A tryptophan, the only one in the target sequence, sits on a strand of the DUF493 domain protein from Campylobacter avium, within the surface covered by our antibody Fv.

Target: MLNLNEIKQEPIINYPISWDYKLIVKKDVDVSVLVKKVLKQREFKLTQTNSSKNGKYVSYLATITVIDKDDRLRLFDEFKKLCDFVI

Starting antibody: VH: QVQLVQSGAEVKKPGASVKVSCKGSGYDLSRDPLHWVRQAPGQRLEWIGEIFARFDFIKYNQKFKGRVTLTVDISASTAYMELSSLRSEDTAVYYCARTIYIGDYFSAIWGQGTLVTVSS VL: DVVMTQSPLSLPVTPGEPASISCRSSQSLQYSNGLSSLNWYLQKPGQSPQLLIYGISNRASGVPDRFSGSGSGTDFTLKISRVEAEDVGVYYCMQNLQGTWTFGQGTKVEIK

Predicted complex (target, then binder):
Amino acid sequence: MLNLNEIKQEPIINYPISWDYKLIVKKDVDVSVLVKKVLKQREFKLTQTNSSKNGKYVSYLATITVIDKDDRLRLFDEFKKLCDFVI
Amino acid sequence: QVQLVQSGAEVKKPGASVKVSCKGSGYDLSRDPLHWVRQAPGQRLEWIGEIFARFDFIKYNQKFKGRVTLTVDISASTAYMELSSLRSEDTAVYYCARTIYIGDYFSAIWGQGTLVTVSS
Amino acid sequence: DVVMTQSPLSLPVTPGEPASISCRSSQSLQYSNGLSSLNWYLQKPGQSPQLLIYGISNRASGVPDRFSGSGSGTDFTLKISRVEAEDVGVYYCMQNLQGTWTFGQGTKVEIK
């Protein structure tokens, strides 16, 4: 676990920037519907990246241009509500 | 604070197998991806694979596919990398490493390394 | 596969002097983002690698501000504004596009 006493500064991110969200969902989830629910009319790329060995989970990479920190974190929170795991 | 403690050095003959362990004190190794990386003497770091045990995702570098097996014993907080059909070129230090995301921060924690020597 | 190429491979430096290390990727990382897409590691003599810079330009916890990263596309640079004795070791750039890790050859920084 990261030692918070050693953190000296926030990450520097120059917006707008293309951002990759790694999404893990159950195999029966239609991820395109899920991503469109979050992004509405925004452009995105979506690529399946992995499938679990037991066939229960699938991972995807959703790539979106984010305009600022609030936008990036809001999308993260929205995906977190709908996915089994988000990075 | 998380530590990754690896098993001790091993000497093996060609054709044998080795199983290196990586124990995560105070941490559930299944909750984040765990990577394995090796470094032959004087060579660059080389990625072996990744295991994300919570979701049963395992990914291997194609160079090692068929010879490497990654597992995690969740109750023991211990990950294993087994490499079979050893050759002299498999002589290297083997590392486990985990990646951590906390908010906007990223970190990577590496084990101390395990020297595997393959000699005839 | 993405190939990472570093230069120089050996960099002798006098203490207090700046150092600059170049890393080039065989594929554009222009749309690569996130906190782990292009990273720099330092491997000090006898030690395991330690994260120095993540996401091109962000210093990891505990890393002094004399270290800075920059770049975009296929060209990336690590700079040390004033090299100190504890900075000796091998520096690696690493890419994590699509979840597979690829490291550069390493740049050995030595005090001359």

Numbering runs sequentially along each chain, without an antibody numbering scheme. Every structure and outcome here is computed rather than measured.

At the start, heavy-chain Phe52, Phe55 and Phe57 of CDR-H2 gather around target Ile24. CDR-H3 reaches the target's N-terminal stretch, and light-chain Asn33 and Leu35 of CDR-L1 rest on the tryptophan, Trp19. Each candidate is compared with its parent, the best design so far.

Heavy-chain Phe55Tyr + light-chain Tyr54Thr on the binder: predicted binding is down against the parent. Heavy-chain Tyr55 keeps the ring's contacts with target Ile24, Tyr57, Asp84 and Phe85 and adds a hydrogen bond to the Asp84 backbone. The light-chain framework mutation removes a faint touch on target Pro11. The pose shifts, and heavy-chain Asp104 loses its salt bridges to target Lys69 and Arg72, which may outweigh the new bond. We keep the parent.

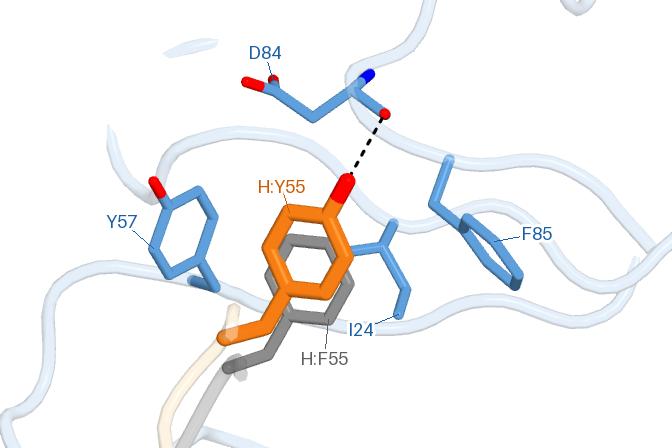
Heavy-chain Phe55Tyr beside target Ile24, Tyr57, Asp84 and Phe85, with the old side chain gray, the new one orange and target residues blue. Here and below, any dashes link polar atoms that lie close in one sampled model; a bond that most other predictions lack is treated as absent in the text.

The predicted affinity class for heavy-chain Phe57Trp + light-chain Tyr54Glu is severely compromised. In the parent, heavy-chain Phe57 lies against target Ile24, Asn50 to Ser52 and Tyr57 to Ser59. The candidate cannot be placed reliably, so its contacts are unknown. The indole may be too bulky, though the new charge near target Pro11 could also matter.

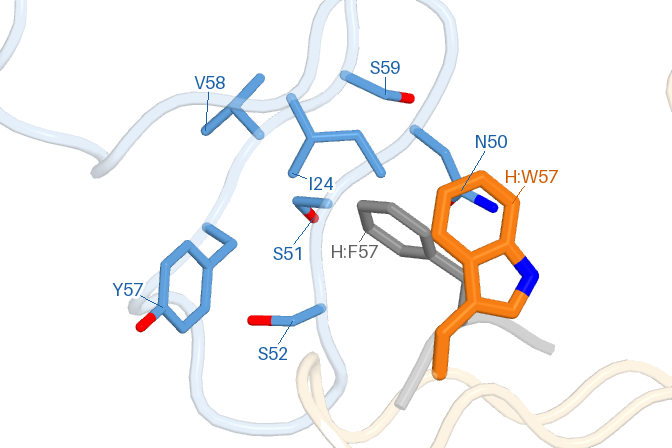
Heavy-chain Phe57Trp among target Ile24, Asn50, Tyr57 and Ser59.

If we introduce heavy-chain Tyr105Arg + light-chain Tyr54Ser, we expect looser binding. The CDR-H3 tyrosine lies along target Leu2, Ile7 and Gln9 to Pro11, where a flexible, charged arginine may be a poor substitute. With two rings removed and no dependable pose, we cannot single out either mutation.

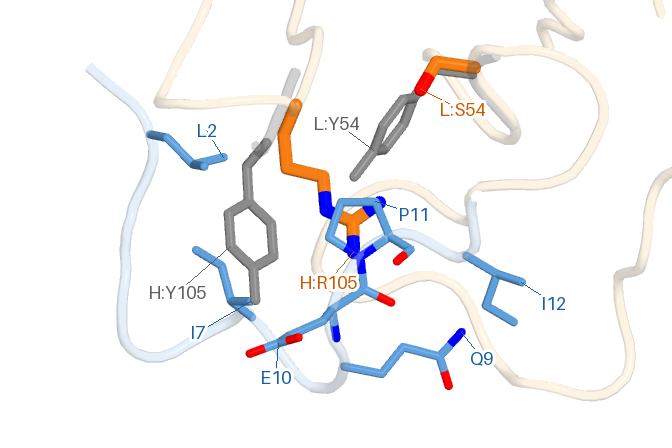
Heavy-chain Tyr105Arg + light-chain Tyr54Ser, laid onto the parent's pose near target Leu2, Ile7 and Pro11.

We flag heavy-chain Phe55Gln + light-chain Arg59Ser as probably far looser than the parent in the prediction. One mutation removes the ring against target Ile24, Tyr57 and Phe85, and the other removes a side chain that hydrogen-bonds to target Gln9. No trustworthy pose emerges, but glutamine plausibly suits that hydrophobic patch poorly.

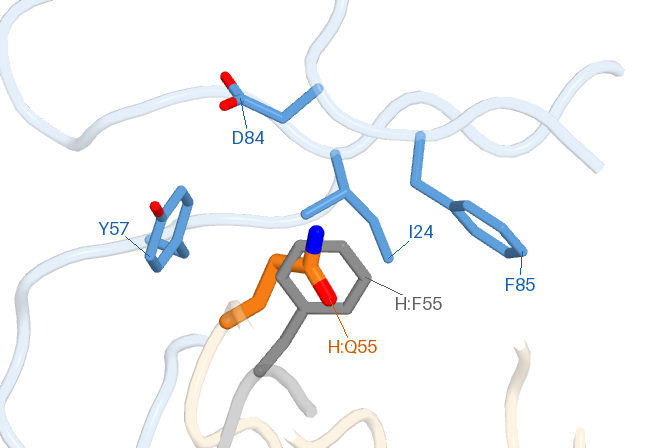
Heavy-chain Phe55Gln beside target Ile24, Tyr57, Asp84 and Phe85.

The computed outcome of light-chain Asn33Pro + Leu35Thr is a loss of binding. Light-chain Asn33 rests on target Trp19 and hydrogen-bonds to the Asp20 backbone, whereas proline, which has no donor, only grazes target Ile13 and Trp19. The smaller threonine keeps target Trp19 but loses Pro11. As the pose moves, CDR-L2 also loses hydrogen bonds to target Gln9 and Ile12. The starting antibody is still the parent.

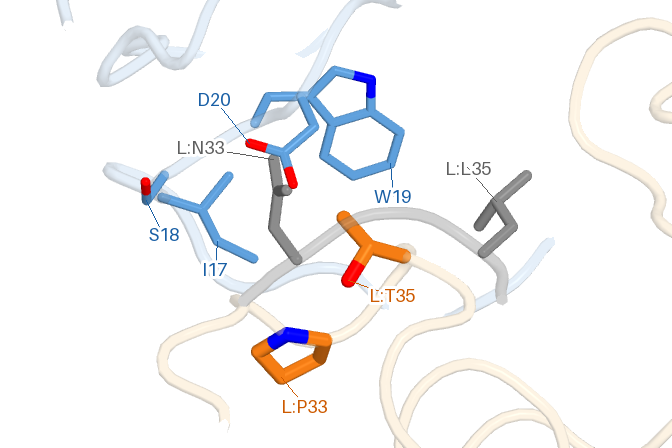
Light-chain Asn33Pro + Leu35Thr near target Ile17 to Asp20, with the parent laid onto the new pose.

Under heavy-chain Phe106Tyr + light-chain Ser57Leu, predicted affinity goes up. Heavy-chain Phe106 has no stable target contact, but Tyr106 lies against target Ile7 and Gln9 and pairs its backbone with that of Ile7. In CDR-L2, leucine turns a glancing touch on target Ile12 into hydrophobic packing. The pose shifts, with heavy-chain Ile102 trading target Leu2 for Phe76 and heavy-chain Tyr101 leaving target Ile87. Either mutation could supply the gain, and both carry forward.

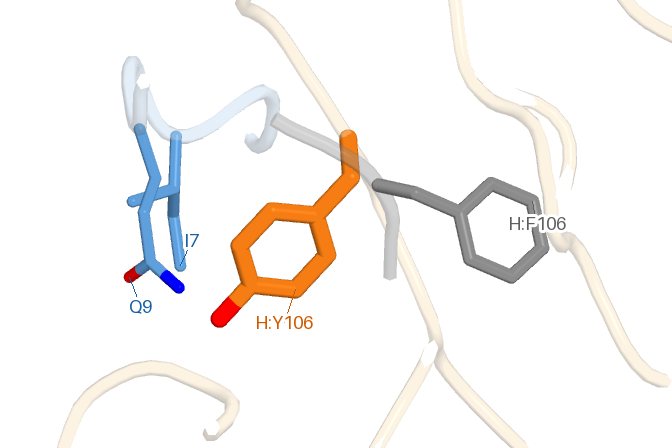
Heavy-chain Phe106Tyr beside target Ile7 and Gln9.

Heavy-chain Asp56His + Phe57Asn on the binder: modelled binding is sharply down. In the parent, heavy-chain Asp56 hydrogen-bonds to the backbone of the target loop at Lys53 and Asn54, while the adjacent phenylalanine covers the flanking strands. The candidate's placement is uncertain, but a small polar asparagine seems unlikely to replace so broad a contact.

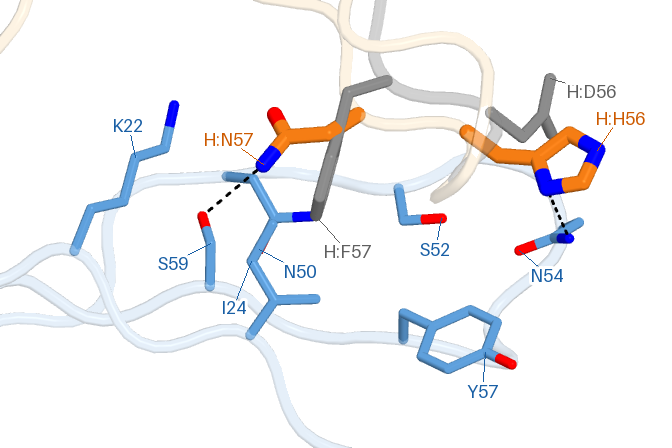
Heavy-chain Asp56His + Phe57Asn near target Ile24, Asn50, Asn54 and Tyr57.

For heavy-chain Phe57Tyr + light-chain Gln30Phe, the predicted affinity class is compromised. The tyrosine gains a hydrogen bond to the backbone of target Ser59 but loses target Ile24. Light-chain position 30 goes from no regular contact to merely brushing target Ser18. We infer that the polar bond may not repay the lost hydrophobic packing, and the parent stays.

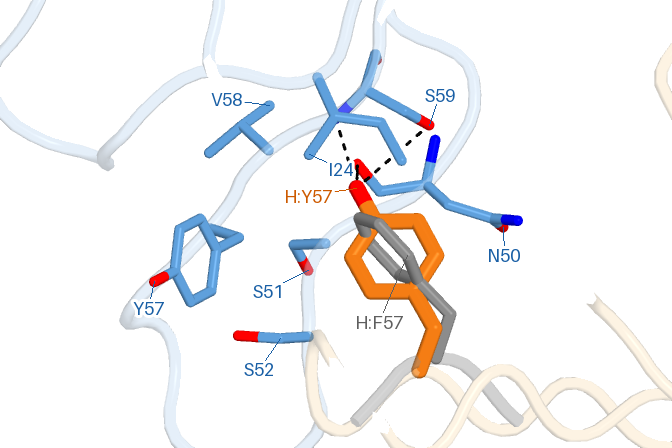
Heavy-chain Phe57Tyr among target Ile24, Asn50, Tyr57 and Ser59.

If we introduce light-chain Gly34Ser + Ser37Asn, the prediction shows tighter binding. Direct contacts do not explain it: light-chain position 34 only skims target Trp19 before and after, and position 37 holds no contact in either form. Elsewhere, heavy-chain Arg31 gains a hydrogen bond to the backbone of target Met1. The pair may help shape CDR-L1, and both mutations join the parent.

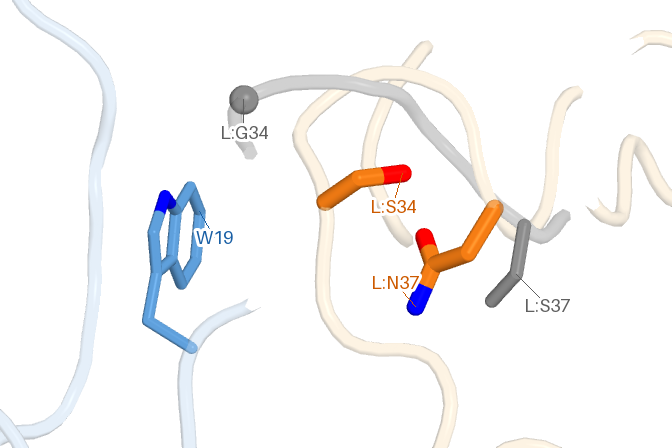
Light-chain Gly34Ser + Ser37Asn shown with target Trp19.

We flag heavy-chain Ile100Phe + Tyr105Phe as probably tighter than the parent in the model. Heavy-chain Ile100 lightly touches target Glu6 and Phe85, and heavy-chain Tyr105 now lies on target Glu6 to Lys8, yet neither new phenylalanine keeps a stable contact. Instead the pose shifts, returning heavy-chain Tyr101 to target Ile87. Target Glu6 parts from the like-charged heavy-chain Asp32, but also loses a salt bridge to heavy-chain Arg98, and the bond to target Met1 goes. The benefit appears indirect, and we keep both mutations.

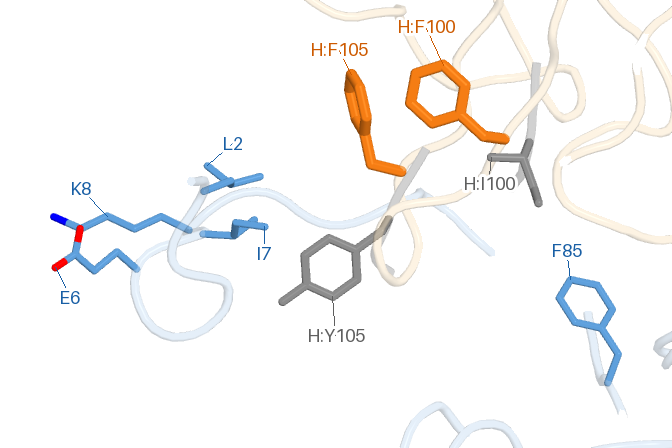
Heavy-chain Ile100Phe + Tyr105Phe shown with target Glu6, Ile7, Lys8 and Phe85.

The predicted outcome of heavy-chain Asp56Gln + light-chain Ser32Tyr is no real change in binding. Glutamine gives up some of aspartate's loop contacts but retains the backbone pairing with target Lys53 and the packing on Asn54, which may be enough. The tyrosine, like the serine, scarcely reaches target Asp20. Neither mutation is kept.

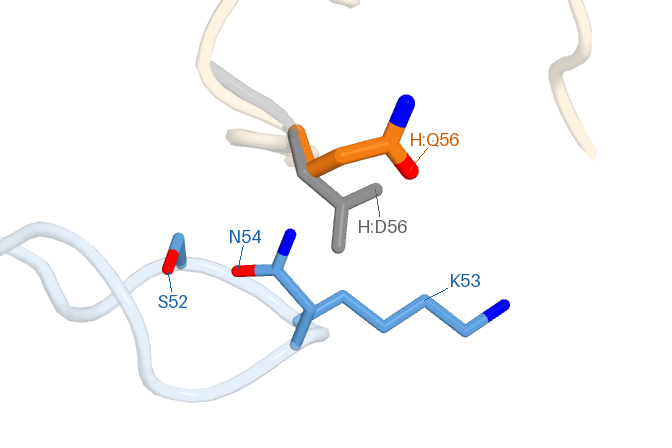
Heavy-chain Asp56Gln beside target Ser52, Lys53 and Asn54.

Under heavy-chain Ile58Leu + light-chain Leu57Thr, computed affinity holds steady. Heavy-chain position 58 exchanges packing on target Lys53 for a hydrogen bond from its backbone to target Asn50. The threonine bonds to the backbone of target Ile12, the residue that leucine packs against. These trades may roughly cancel, and the parent stands.

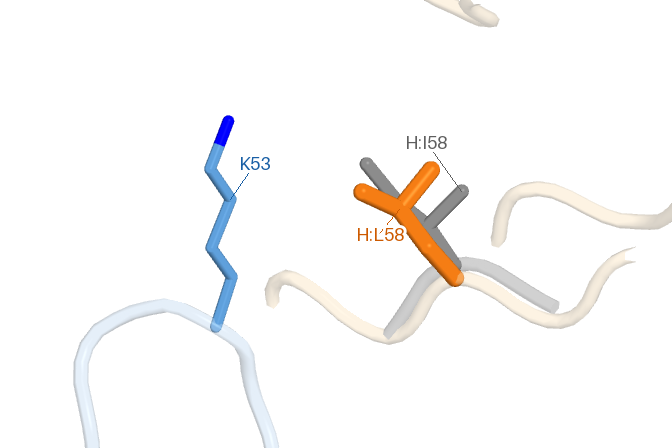
Heavy-chain Ile58Leu beside target Lys53.

Heavy-chain Phe57Arg + light-chain Asn96Tyr on the binder: predicted binding falls far below the parent's. Light-chain Asn96, in CDR-L3, has no lasting target contact to lose, whereas arginine puts a charge where a ring meets target Ile24 and Tyr57. That makes arginine the likelier cause, although we have no reliable pose to confirm it.

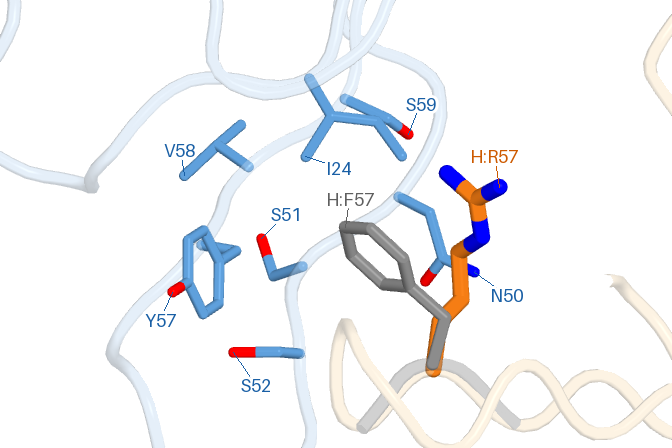
Heavy-chain Phe57Arg, laid onto the parent's pose among target Ile24, Asn50, Tyr57 and Ser59.

The modelled affinity class for heavy-chain Phe57Trp + Asp104Glu is badly compromised. Tryptophan retains target Ile24, Asn50 and Ser59 but loses Ser51, Ser52, Tyr57 and Val58, and heavy-chain Phe52 comes off target Ile24. The larger ring seems to disturb the aromatic cluster. Glutamate keeps target Pro11 and the Arg72 salt bridge and adds a bridge to Lys69, but approaches the like charge of target Glu10. Both mutations may contribute, and neither is kept.

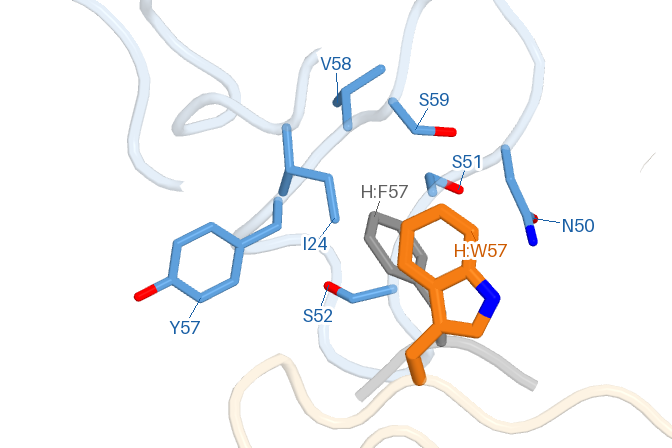
Heavy-chain Phe57Trp among target Ile24, Asn50 to Ser52 and Tyr57 to Ser59.

If we introduce heavy-chain Thr99Ile + Phe105Tyr, we expect looser binding. Heavy-chain position 99 makes no persistent contact either way, while the restored tyrosine engages target Glu6 and Lys8. The pose moves, and target Glu6 again meets heavy-chain Asp32 and Arg98. Heavy-chain Tyr101 leaves target Ile87, and light-chain Asn33 loses target Trp19 and its backbone pairing with Asp20. Gripping the N-terminal stretch this way may cost better contacts elsewhere, so the parent remains.

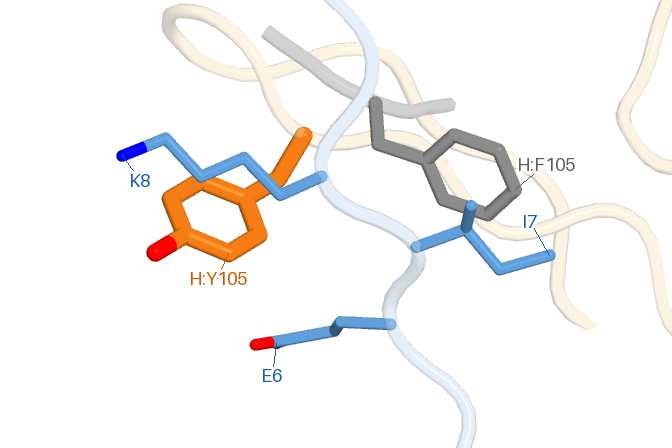
Heavy-chain Phe105Tyr beside target Glu6, Ile7 and Lys8.

We flag heavy-chain Asp56Tyr + Tyr101Trp as probably much looser than the parent by prediction. The new tyrosine keeps only the backbone pairing with target Lys53 and packing on Asn54, and the tryptophan barely reaches target Ile87, where heavy-chain Tyr101 packs. Since glutamine at heavy-chain position 56 sheds the same loop contacts without an evident penalty, the tyrosine's bulk or the weakened Ile87 contact is the likelier explanation. We discard both.

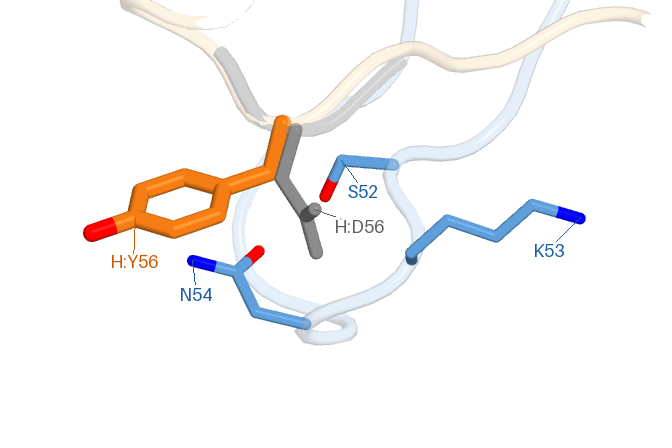
Heavy-chain Asp56Tyr beside target Ser52, Lys53 and Asn54.

The best design overall carries heavy-chain Ile100Phe + Tyr105Phe + Phe106Tyr and light-chain Gly34Ser + Ser37Asn + Ser57Leu. It is predicted to bind far better than the start, with a confidently modelled interface.

Final antibody: VH: QVQLVQSGAEVKKPGASVKVSCKGSGYDLSRDPLHWVRQAPGQRLEWIGEIFARFDFIKYNQKFKGRVTLTVDISASTAYMELSSLRSEDTAVYYCARTFYIGDFYSAIWGQGTLVTVSS VL: DVVMTQSPLSLPVTPGEPASISCRSSQSLQYSNSLSNLNWYLQKPGQSPQLLIYGILNRASGVPDRFSGSGSGTDFTLKISRVEAEDVGVYYCMQNLQGTWTFGQGTKVEIK

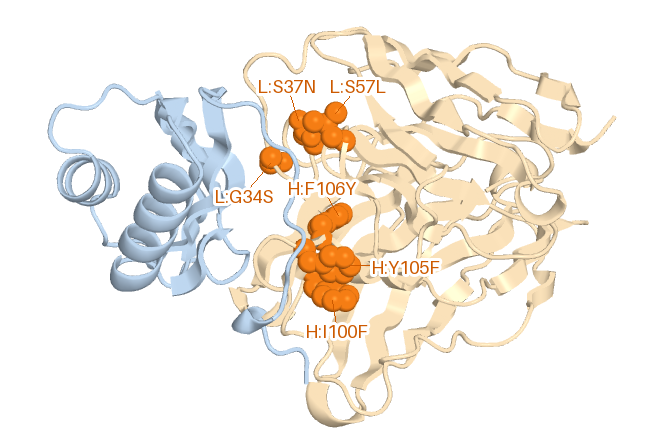
The final complex, with the target pale blue, the binder pale orange and side chains that differ from the start as orange spheres.

For this target, the predictions favor an aromatic CDR-H2, with heavy-chain Phe52, Phe55 and Phe57 around target Ile24 and the neighboring strands. Every candidate that replaces heavy-chain Phe55 or Phe57 fares worse, though always alongside a second mutation. Heavy-chain position 56 pairs with the backbone of target Lys53 and appears to accept aspartate or glutamine. In CDR-H3, the favored arrangement has heavy-chain Tyr101 on target Ile87 and heavy-chain Asp104 bridging to target Arg72. Heavy-chain Phe100, Phe105 and Tyr106 accompany it without being main contacts in the final pose.

On the light chain, the predictions favor Asn33 for hydrogen bonds to the target backbone on either side of Trp19, and a hydrophobic Leu35 against target Pro11 and Trp19. Light-chain Asn58 bonds to the backbone of target Ile12, with leucine or threonine beside it at position 57, while light-chain Ser34 and Asn37 may help indirectly. The predictions argue against larger, polar or charged replacements at heavy-chain Phe57, against proline and threonine together at light-chain positions 33 and 35, and against gaining a hydrogen bond or salt bridge at the expense of the contacts that anchor the site.